# Reading an antibody interface with a Winogradskyella sorting domain

The target is a secretion system C-terminal sorting domain-containing protein from Winogradskyella psychrotolerans, possibly just one domain of it: MNIYPNPVSDNLFISKPNSEVLDVVLYDIYGNSVLQQKTIGESVDVSILTEGIYFIEISSENGRRIQKIIKA

The starting binder is an antibody Fv: VH: QVQLVQSGAEVRKPGASVTVSCKTSGYTFTDFNMVWVRQAPGQGLEWMGVIIPEDGETYFAQKFKGRVTLTRDTSTSTVFMELSSLRSDDTAIYYCARAHGKFLFFGKGGNMGFWGQGTLVTVSS VL: DIVMTQSPLSLPVTPGEAASISCRSSQSLLNSDDFSLLDWYLQKPGQSPQLLIYLADIQLTGVPHRFSGSGSGTEFTLKISRVEAEDVGVYYCMQSLDPATFGQGTKVEIK

Computed backbone of the complex, before any changes:
């Protein structure tokens, strides 16, 4: 599973080997949830977020992954 | 704005118990873990344990297992630390600190961005 | 418990000088998502500790940019690019894997 681009301006893409429903949550550096989304598609619109560091949590039936994201 | 306000100083004799409270405001109480840290006079910081306020689960440093109890009251957004079987070397300032949220990827008891003012507990005969 | 070893334990500095504090863990601090679970704290005289950096290199909003963290796994460094008088106090690293443990502290003072 790959999450790109990083840094990101407007749209964050999630590539996976299979098509499954993903629960996406972005957290700020204090751990507050600032965006939540269910998706089967490849993108998450982050254009409204201010510049800075965020953490993206992606979860499904098959696992959980967390990654640092830099919003430009 | 996030605040952690602790109860006042305590004096106890060896063998007694003490409870220190930490009242929180300015955030959703159940979204973040609460850690207790102590500091004996002239000494460094010592991590004691953490409570997950949503379900009340607790984890402790090995040194404190069996003597420390952490509880919470979600209706008052307050965490309580009880230390039992007190000894003179338990004399210290006790801090509560808000750790990162309930997310597993940061560990349970790190990222302590907000701290209480500290509570001096003196144990003397 | 994981042992955290800081060096130096005492660090006298001249204002405007750079300072560097190292922290070594007895085992890797990487979690399953490849984050190093290491925090840096400053305790100024007479105050509660304050978090400067977490996950080895994430600086909190409001922390001066002269503070920076680096390292991964078992070896970590806190740097202060230009020490100011307000930076005096005791600096602690802390790991938070399970259960958390602090380093011994590094006392930074103006000489």
């Amino acid at each position: 599973m790959n999450i790109y681009p990083n840094p990101v301006s407007d749209n964050l893409f999630i590539s996976k080997p299979n098509s499954e429903v993903l629960d996406v949550v972005l957290y700020d550096i204090y751990g507050n949830s600032v965006l939540q989304q269910k998706t089967i598609g490849e993108s998450v619109d982050v254009s409204i977020l201010t510049e800075g560091i965020y953490f993206i949590e992606i979860s499904s039936e098959n696992g959980r992954r967390i990654q640092k994201i830099i919003k430009a | 704005q996030v605040q952690l306000v602790q109860s006042g100083a305590e004096v106890r004799k060896p063998g007694a118990s003490v409870t220190v409270s930490c009242k929180t405001s300015g955030y959703t109480f159940t979204d973040f873990n609460m850690v207790w840290v102590r500091q004996a006079p002239g000494q460094g910081l010592e991590w004691m344990g953490v409570i997950i306020p949503e379900d009340g689960e607790t984890y402790f440093a090995q040194k404190f297992k069996g003597r420390v109890t952490l509880t919470r009251d979600t209706s008052t957004s307050t965490v309580f630390m009880e230390l039992s079987s007190l000894r003179s070397d338990d004399t210290a300032i006790y801090y509560c600190a808000r750790a990162h949220g309930k997310f597993l990827f940061f560990g349970k008891g790190g990222n302590m961005g907000f701290w209480g003012q500290g509570t001096l507990v003196t144990v003397s005969s | 418990d994981i042992v955290m070893t800081q060096s130096p334990l005492s660090l006298p500095v001249t204002p405007g000088e750079a300072a560097s504090i190292s922290c070594r863990s007895s085992q890797s601090l990487l979690n399953s998502d490849d984050f190093s679970l290491l925090d840096w704290y400053l305790q100024k005289p007479g105050q509660s500790p304050q978090l400067l950096i977490y996950l080895a290199d994430i600086q909190l909003t409001g922390v001066p940019h002269r503070f920076s963290g680096s390292g991964s796994g078992t070896e970590f460094t806190l740097k202060i690019s230009r020490v100011e008088a307000e930076d005096v106090g005791v600096y602690y690293c802390m790991q938070s894997l399970d259960p958390a443990t602090f380093g011994q502290g590094t006392k930074v003072e103006i000489k």

The site combines a target loop, D28 to N32, with strand residues including Y27, I53, F55, E57 and R64 to K68. Binder residues carry H: (heavy) or L: (light) and are numbered sequentially along each chain, not by an antibody scheme. Target residues have no prefix.

Initially, CDR-H3 rests against Y27, F55 and I66, CDR-H1 meets G31, and the light chain spans both loop and strands. Each mutant is compared with the template, the best design so far. All structures and outcomes here are computed predictions, plausible but untested.

## H:F105L + L:F35H

Applied to the template, H:F105L + L:F35H is predicted to strongly disfavor binding. In the template, H:F105 of CDR-H3 packs on I66, while L:F35 of CDR-L1 covers F55, I66, Q67 and K68. The mutant has no reliable pose, so neither replacement can be blamed individually.

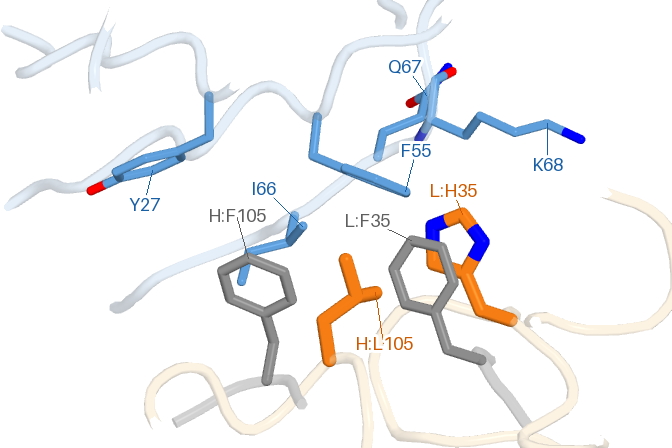
L:F35H and H:F105L near F55, I66, Q67 and K68, with old side chains gray, new ones orange and target residues blue. Each close-up shows one of several predicted models, with close polar atoms joined by dashes; the description keeps to bonds found in a majority of the models.

## H:K102L + H:G113A

The H:K102L + H:G113A mutant is predicted to bind tighter, and becomes the template. Neither original CDR-H3 residue holds a steady contact. Now leucine lies against Y27 and I66, and alanine against Y30. H:H100 also gains a hydrogen bond to the G31 backbone and H:F32 reaches N32, though L:F35 loses K68. Added nonpolar contact plausibly helps, but the replacements share the credit.

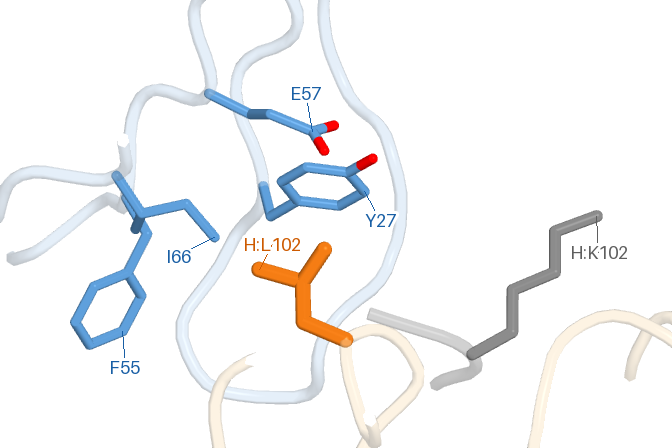
H:K102L near Y27, F55, E57 and I66, with the old binder laid onto the new pose.

## H:F105W + L:F35V + L:Y54W

Per the model, H:F105W + L:F35V + L:Y54W probably lowers affinity sharply. H:W105 keeps R64 and I66 but loses E57. Valine is apparently too short to reach the strands as L:F35 does. At framework position L:54, tryptophan still meets I29 and F55 but lacks tyrosine's hydrogen bond to the I29 backbone.

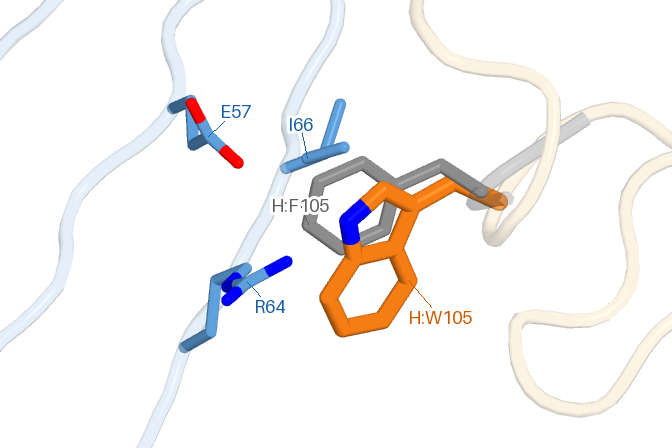
H:F105W beside E57, R64 and I66.

## H:L104I + H:F106T

The H:L104I + H:F106T mutant looks like a wash in the prediction. Both leucine and isoleucine only graze the target around R64. Threonine gives up the contact between H:F106 and F55, which suggests that this CDR-H3 ring is dispensable.

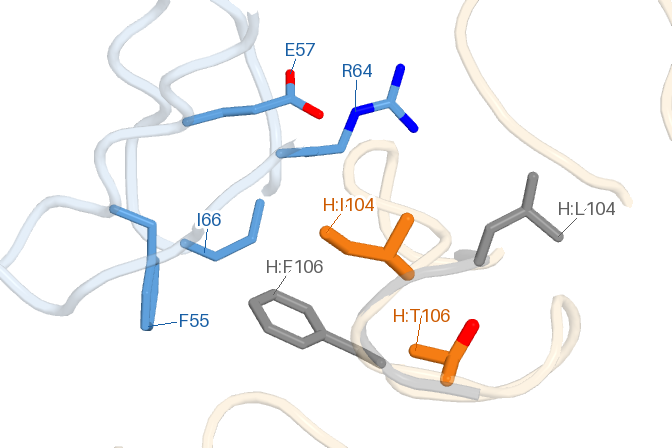
H:L104I and H:F106T near F55, E57, R64 and I66.

## L:F35L

The L:F35L mutant is expected to engage the target less strongly than the template. Leucine keeps no steady hold on F55, I66 or Q67. This single replacement suggests that hydrophobicity alone is insufficient here: the position seems to need the reach and flat face of a ring.

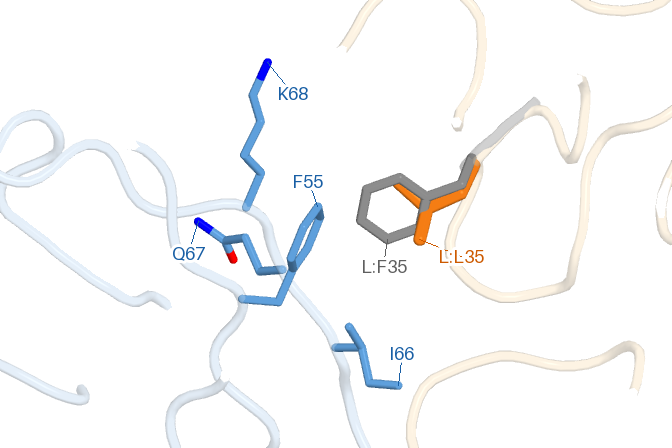
L:F35L beside F55, I66, Q67 and K68.

## H:L102N

Applied to the template, H:L102N is predicted to be binding-neutral. Asparagine drops the packing on Y27 and I66, while L:D33 gains a salt bridge with R64. Either that compensates, or leucine's contacts matter less than they appear to. The template keeps leucine.

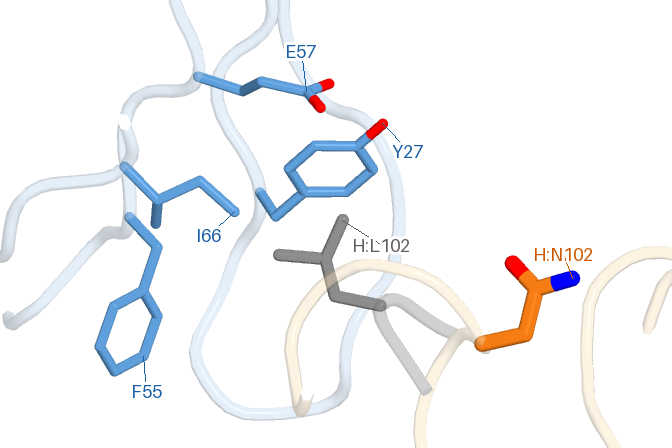
H:L102N near Y27, F55, E57 and I66.

## H:F106Y

The H:F106Y mutant and the template are predicted to bind about equally. Tyrosine trades packing on F55 for a hydrogen bond to R64, and H:F105 loses I66. A new hydrogen bond need not be a net gain, especially when it replaces nonpolar contact.

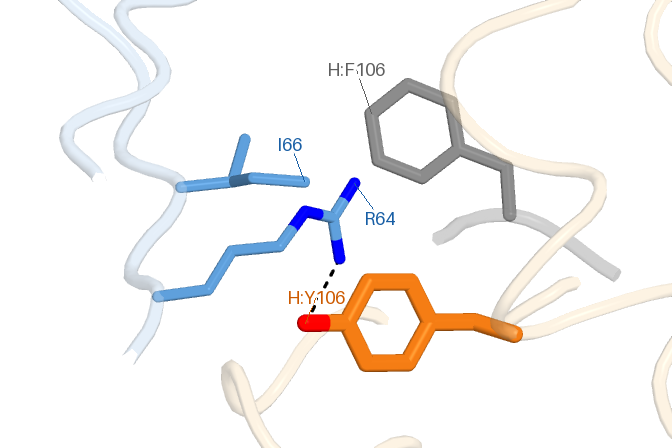
H:F106Y near R64 and I66, with the old binder laid onto the new pose.

## L:L55A + L:I58N

Per the model, L:L55A + L:I58N probably weakens affinity greatly. In the template's CDR-L2, L:L55 sits against F55, and L:I58 brushes I29, I53, F55 and K68. The mutant yields no dependable pose. Shrinking one side chain and making the other polar may leave this hydrophobic patch poorly covered.

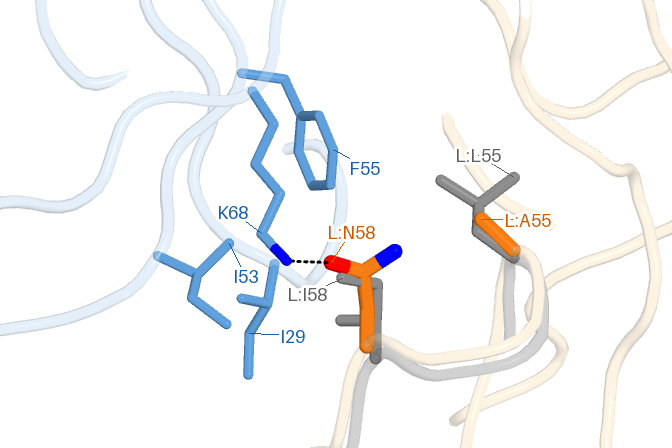
L:I58N and L:L55A near I29, I53, F55 and K68.

## H:F32L + H:H100N + H:F106H

The H:F32L + H:H100N + H:F106H mutant looks like a step backward in the model. Leucine in CDR-H1 loses G31 and N32. Asparagine only skims I29 and Y30, without histidine's hydrogen bond to the G31 backbone. H:H106 loses F55, but other mutants tolerate that loss, so the loosened grip on the target loop is the likelier cause.

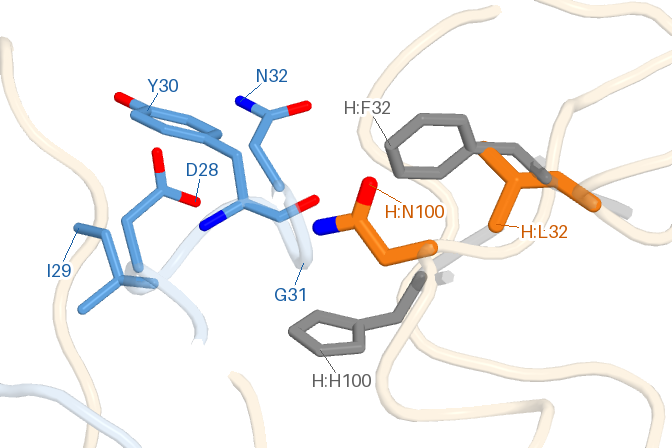
H:H100N and H:F32L along the target loop from D28 to N32.

## H:F105N

The H:F105N mutant is expected to engage the target about as strongly as the template. Phenylalanine lies across E57, R64 and I66, whereas asparagine merely grazes R64. Extensive contact evidently need not make a residue essential, and this shifts suspicion in the earlier H:105 combinations toward the light-chain replacements.

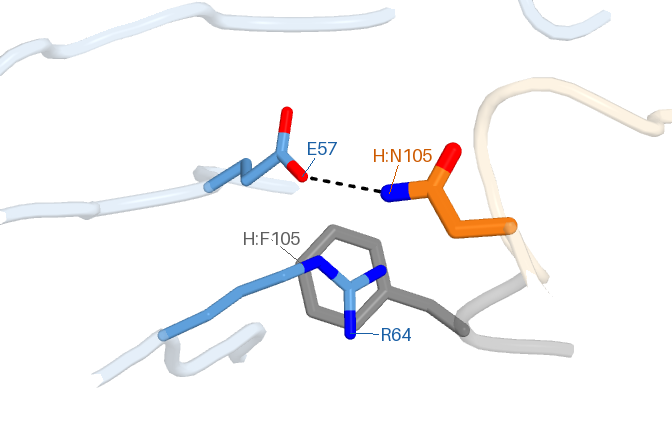
H:F105N near E57 and R64, with the old binder laid onto the new pose.

## H:F32W + L:Y54W + L:L60F

Applied to the template, H:F32W + L:Y54W + L:L60F is predicted to disfavor binding. H:W32 keeps N32 but loses G31, L:W54 lacks the I29 hydrogen bond, and L:F60 in CDR-L2 keeps Y30 but loses I29. H:A113 also leaves Y30. The bulkier side chains may fit the loop poorly, despite new light-chain contacts with K68.

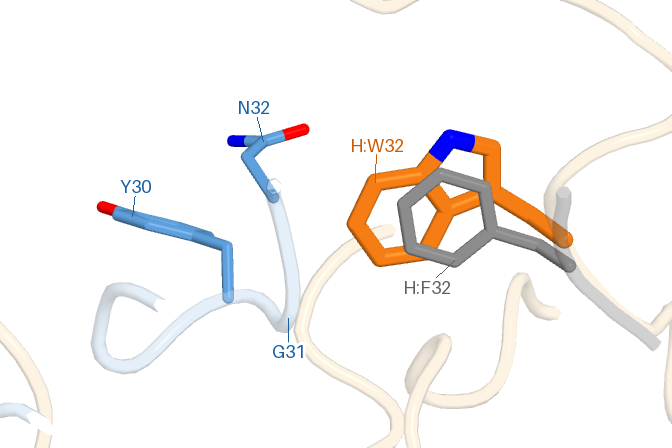
H:F32W beside Y30, G31 and N32.

## H:N111Q

The H:N111Q mutant is predicted to bind tighter, and is carried forward as the template. Neither amide side chain at this CDR-H3 position touches the target steadily, so the contacts do not explain the gain.

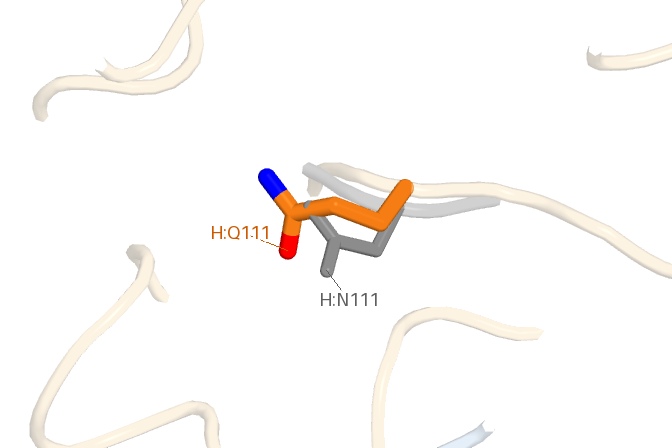
H:N111Q, with no target residue close enough to draw.

## H:R98H + H:F105S

Per the model, H:R98H + H:F105S probably reduces affinity severely. Histidine loses arginine's light touch on Y30. Serine swaps packing on E57 and R64 to I66 for a hydrogen bond to R64, and H:L102 loses I66. Since asparagine is tolerated at H:105, H:R98 may matter by supporting the base of CDR-H3, though this pair cannot establish that.

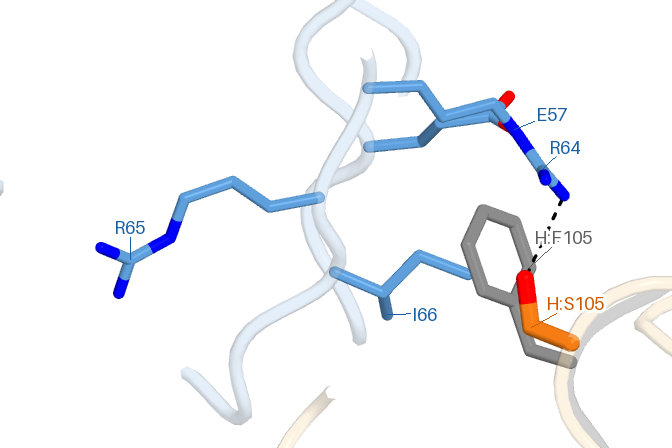
H:F105S beside E57, R64, R65 and I66.

## H:F32Y + H:F114H + L:T61I

The H:F32Y + H:F114H + L:T61I mutant looks like a large step backward in the prediction. Tyrosine exchanges packing on G31 and N32 for a hydrogen bond to N32. H:H114 still meets Y30, and L:I61 rests on I29, which threonine only brushes. More polar rings may suit this loop poorly, but the contacts hardly account for so large a drop.

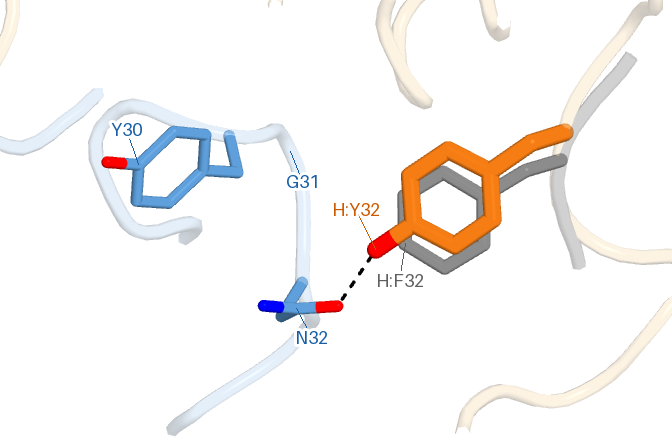
H:F32Y beside Y30, G31 and N32.

## H:F32W + H:L102Q + L:D33F

The H:F32W + H:L102Q + L:D33F mutant is expected to engage the target far less strongly than the template. The replacements disturb H:F32 on G31 and N32, H:L102 on Y27, F55 and I66, and L:D33 on I66. No trustworthy pose emerges, leaving the cause unresolved.

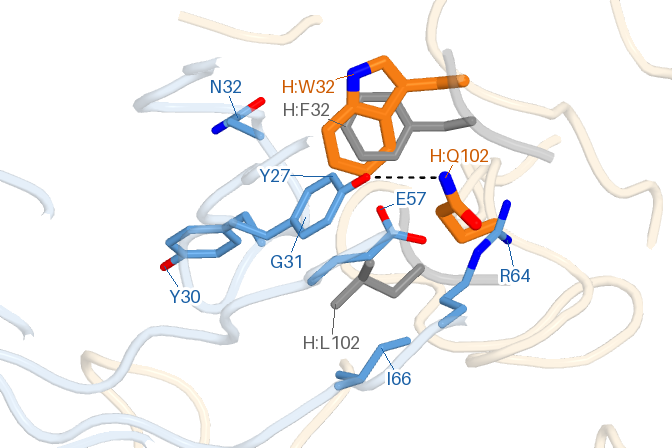
H:L102Q and H:F32W near Y27, the Y30 to N32 stretch, E57, R64 and I66.

## H:G101S + H:L102K

Applied to the template, H:G101S + H:L102K is predicted to disfavor binding. Serine touches G31 but loses glycine's backbone-to-backbone hydrogen bond with Y30. The restored lysine abandons Y27, F55 and I66, although H:L104 picks up Y27. Glycine may permit a backbone shape that serine resists, or a charge may be unwelcome at H:102.

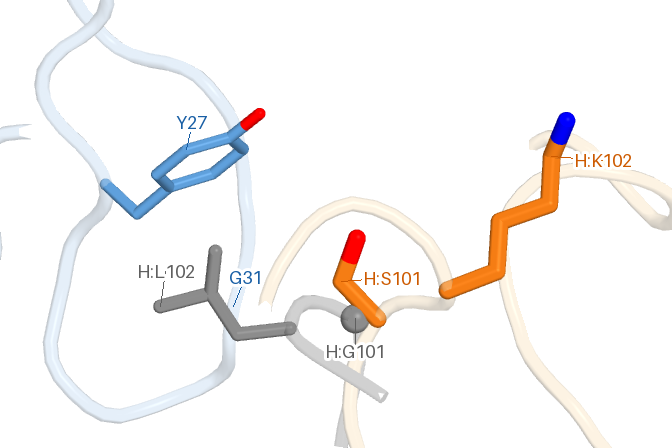
H:L102K and H:G101S near Y27 and G31, with the old binder laid onto the new pose.

## H:M34I + H:L104Y + L:Y54L

The H:M34I + H:L104Y + L:Y54L mutant is predicted to bind tighter, and becomes the template. H:34 makes no steady target contact either way. H:Y104 packs on R64, which leucine only grazes; aromatic faces often suit arginine. L:L54 retains I29 while giving up F55 and the hydrogen bond, so that bond appears dispensable. Meanwhile H:H100 reaches F55, L:I58 settles on I53, and L:D33 hydrogen-bonds to the I66 backbone. No replacement can claim the gain alone.

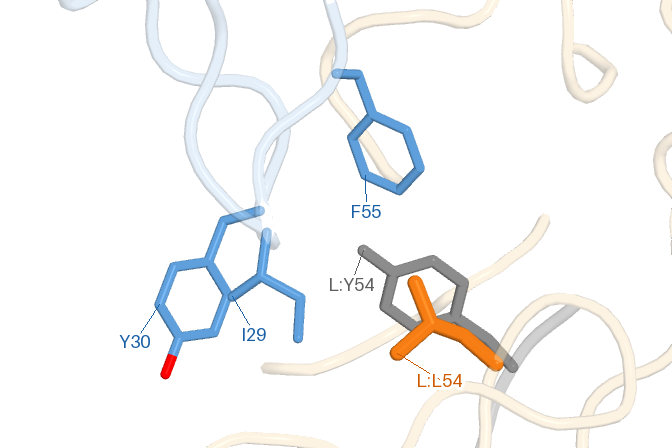
L:Y54L beside I29, Y30 and F55.

## H:F105L + L:L54D

Per the model, H:F105L + L:L54D probably cuts affinity steeply. H:L105 keeps I66 and gains F55, but leaves E57, R64 and R65. Aspartate loses I29, and the heavy chain's contacts with the target loop rearrange. Given the tolerance for asparagine at H:105, a charge beside hydrophobic I29 is the stronger suspect.

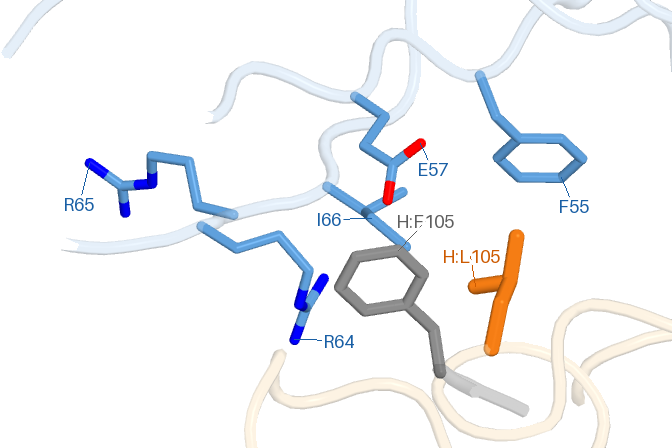
H:F105L near F55, E57, R64, R65 and I66.

## The final design

The best design overall carries H:M34I + H:K102L + H:L104Y + H:N111Q + H:G113A + L:Y54L. It is predicted to bind far better than the start, with a confidently modelled interface.

Its sequence is: VH: QVQLVQSGAEVRKPGASVTVSCKTSGYTFTDFNIVWVRQAPGQGLEWMGVIIPEDGETYFAQKFKGRVTLTRDTSTSTVFMELSSLRSDDTAIYYCARAHGLFYFFGKGGQMAFWGQGTLVTVSS VL: DIVMTQSPLSLPVTPGEAASISCRSSQSLLNSDDFSLLDWYLQKPGQSPQLLILLADIQLTGVPHRFSGSGSGTEFTLKISRVEAEDVGVYYCMQSLDPATFGQGTKVEIK

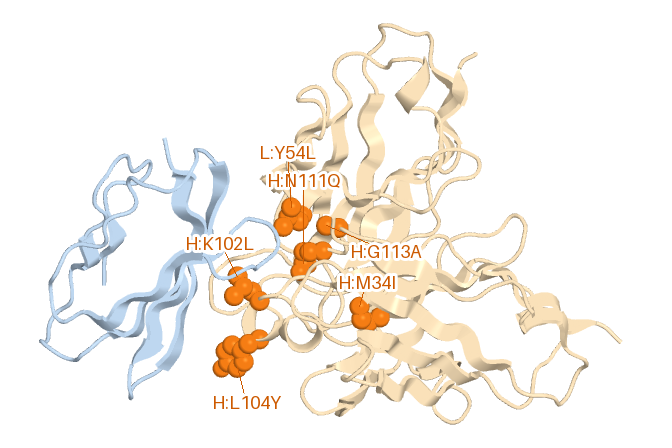
The whole final complex, with the target pale blue, the binder pale orange and side chains that differ from the start as orange spheres.

## What this target wants

The predictions favor nonpolar cover over I29, I53, F55 and I66. The clearest requirement is phenylalanine at L:35, where even leucine falls short. Evidence from combinations supports aliphatic side chains at L:54, L:55, L:58 and L:60.

At the target loop, they favor H:H100 and H:G101 for backbone hydrogen bonds, H:F32 against G31 and N32, and H:A113 and H:F114 against Y30. Leucine at H:102 and tyrosine at H:104 belong to favored combinations, while glutamine at H:111 helps for no visible reason. H:105 and H:106 tolerate some polar replacements despite their contacts.

The predictions argue against shrinking L:35, stripping hydrophobic surface from CDR-L2, placing a charge at L:54 or H:102, and crowding the target loop with larger rings. Only the first of these warnings rests on a replacement tested alone.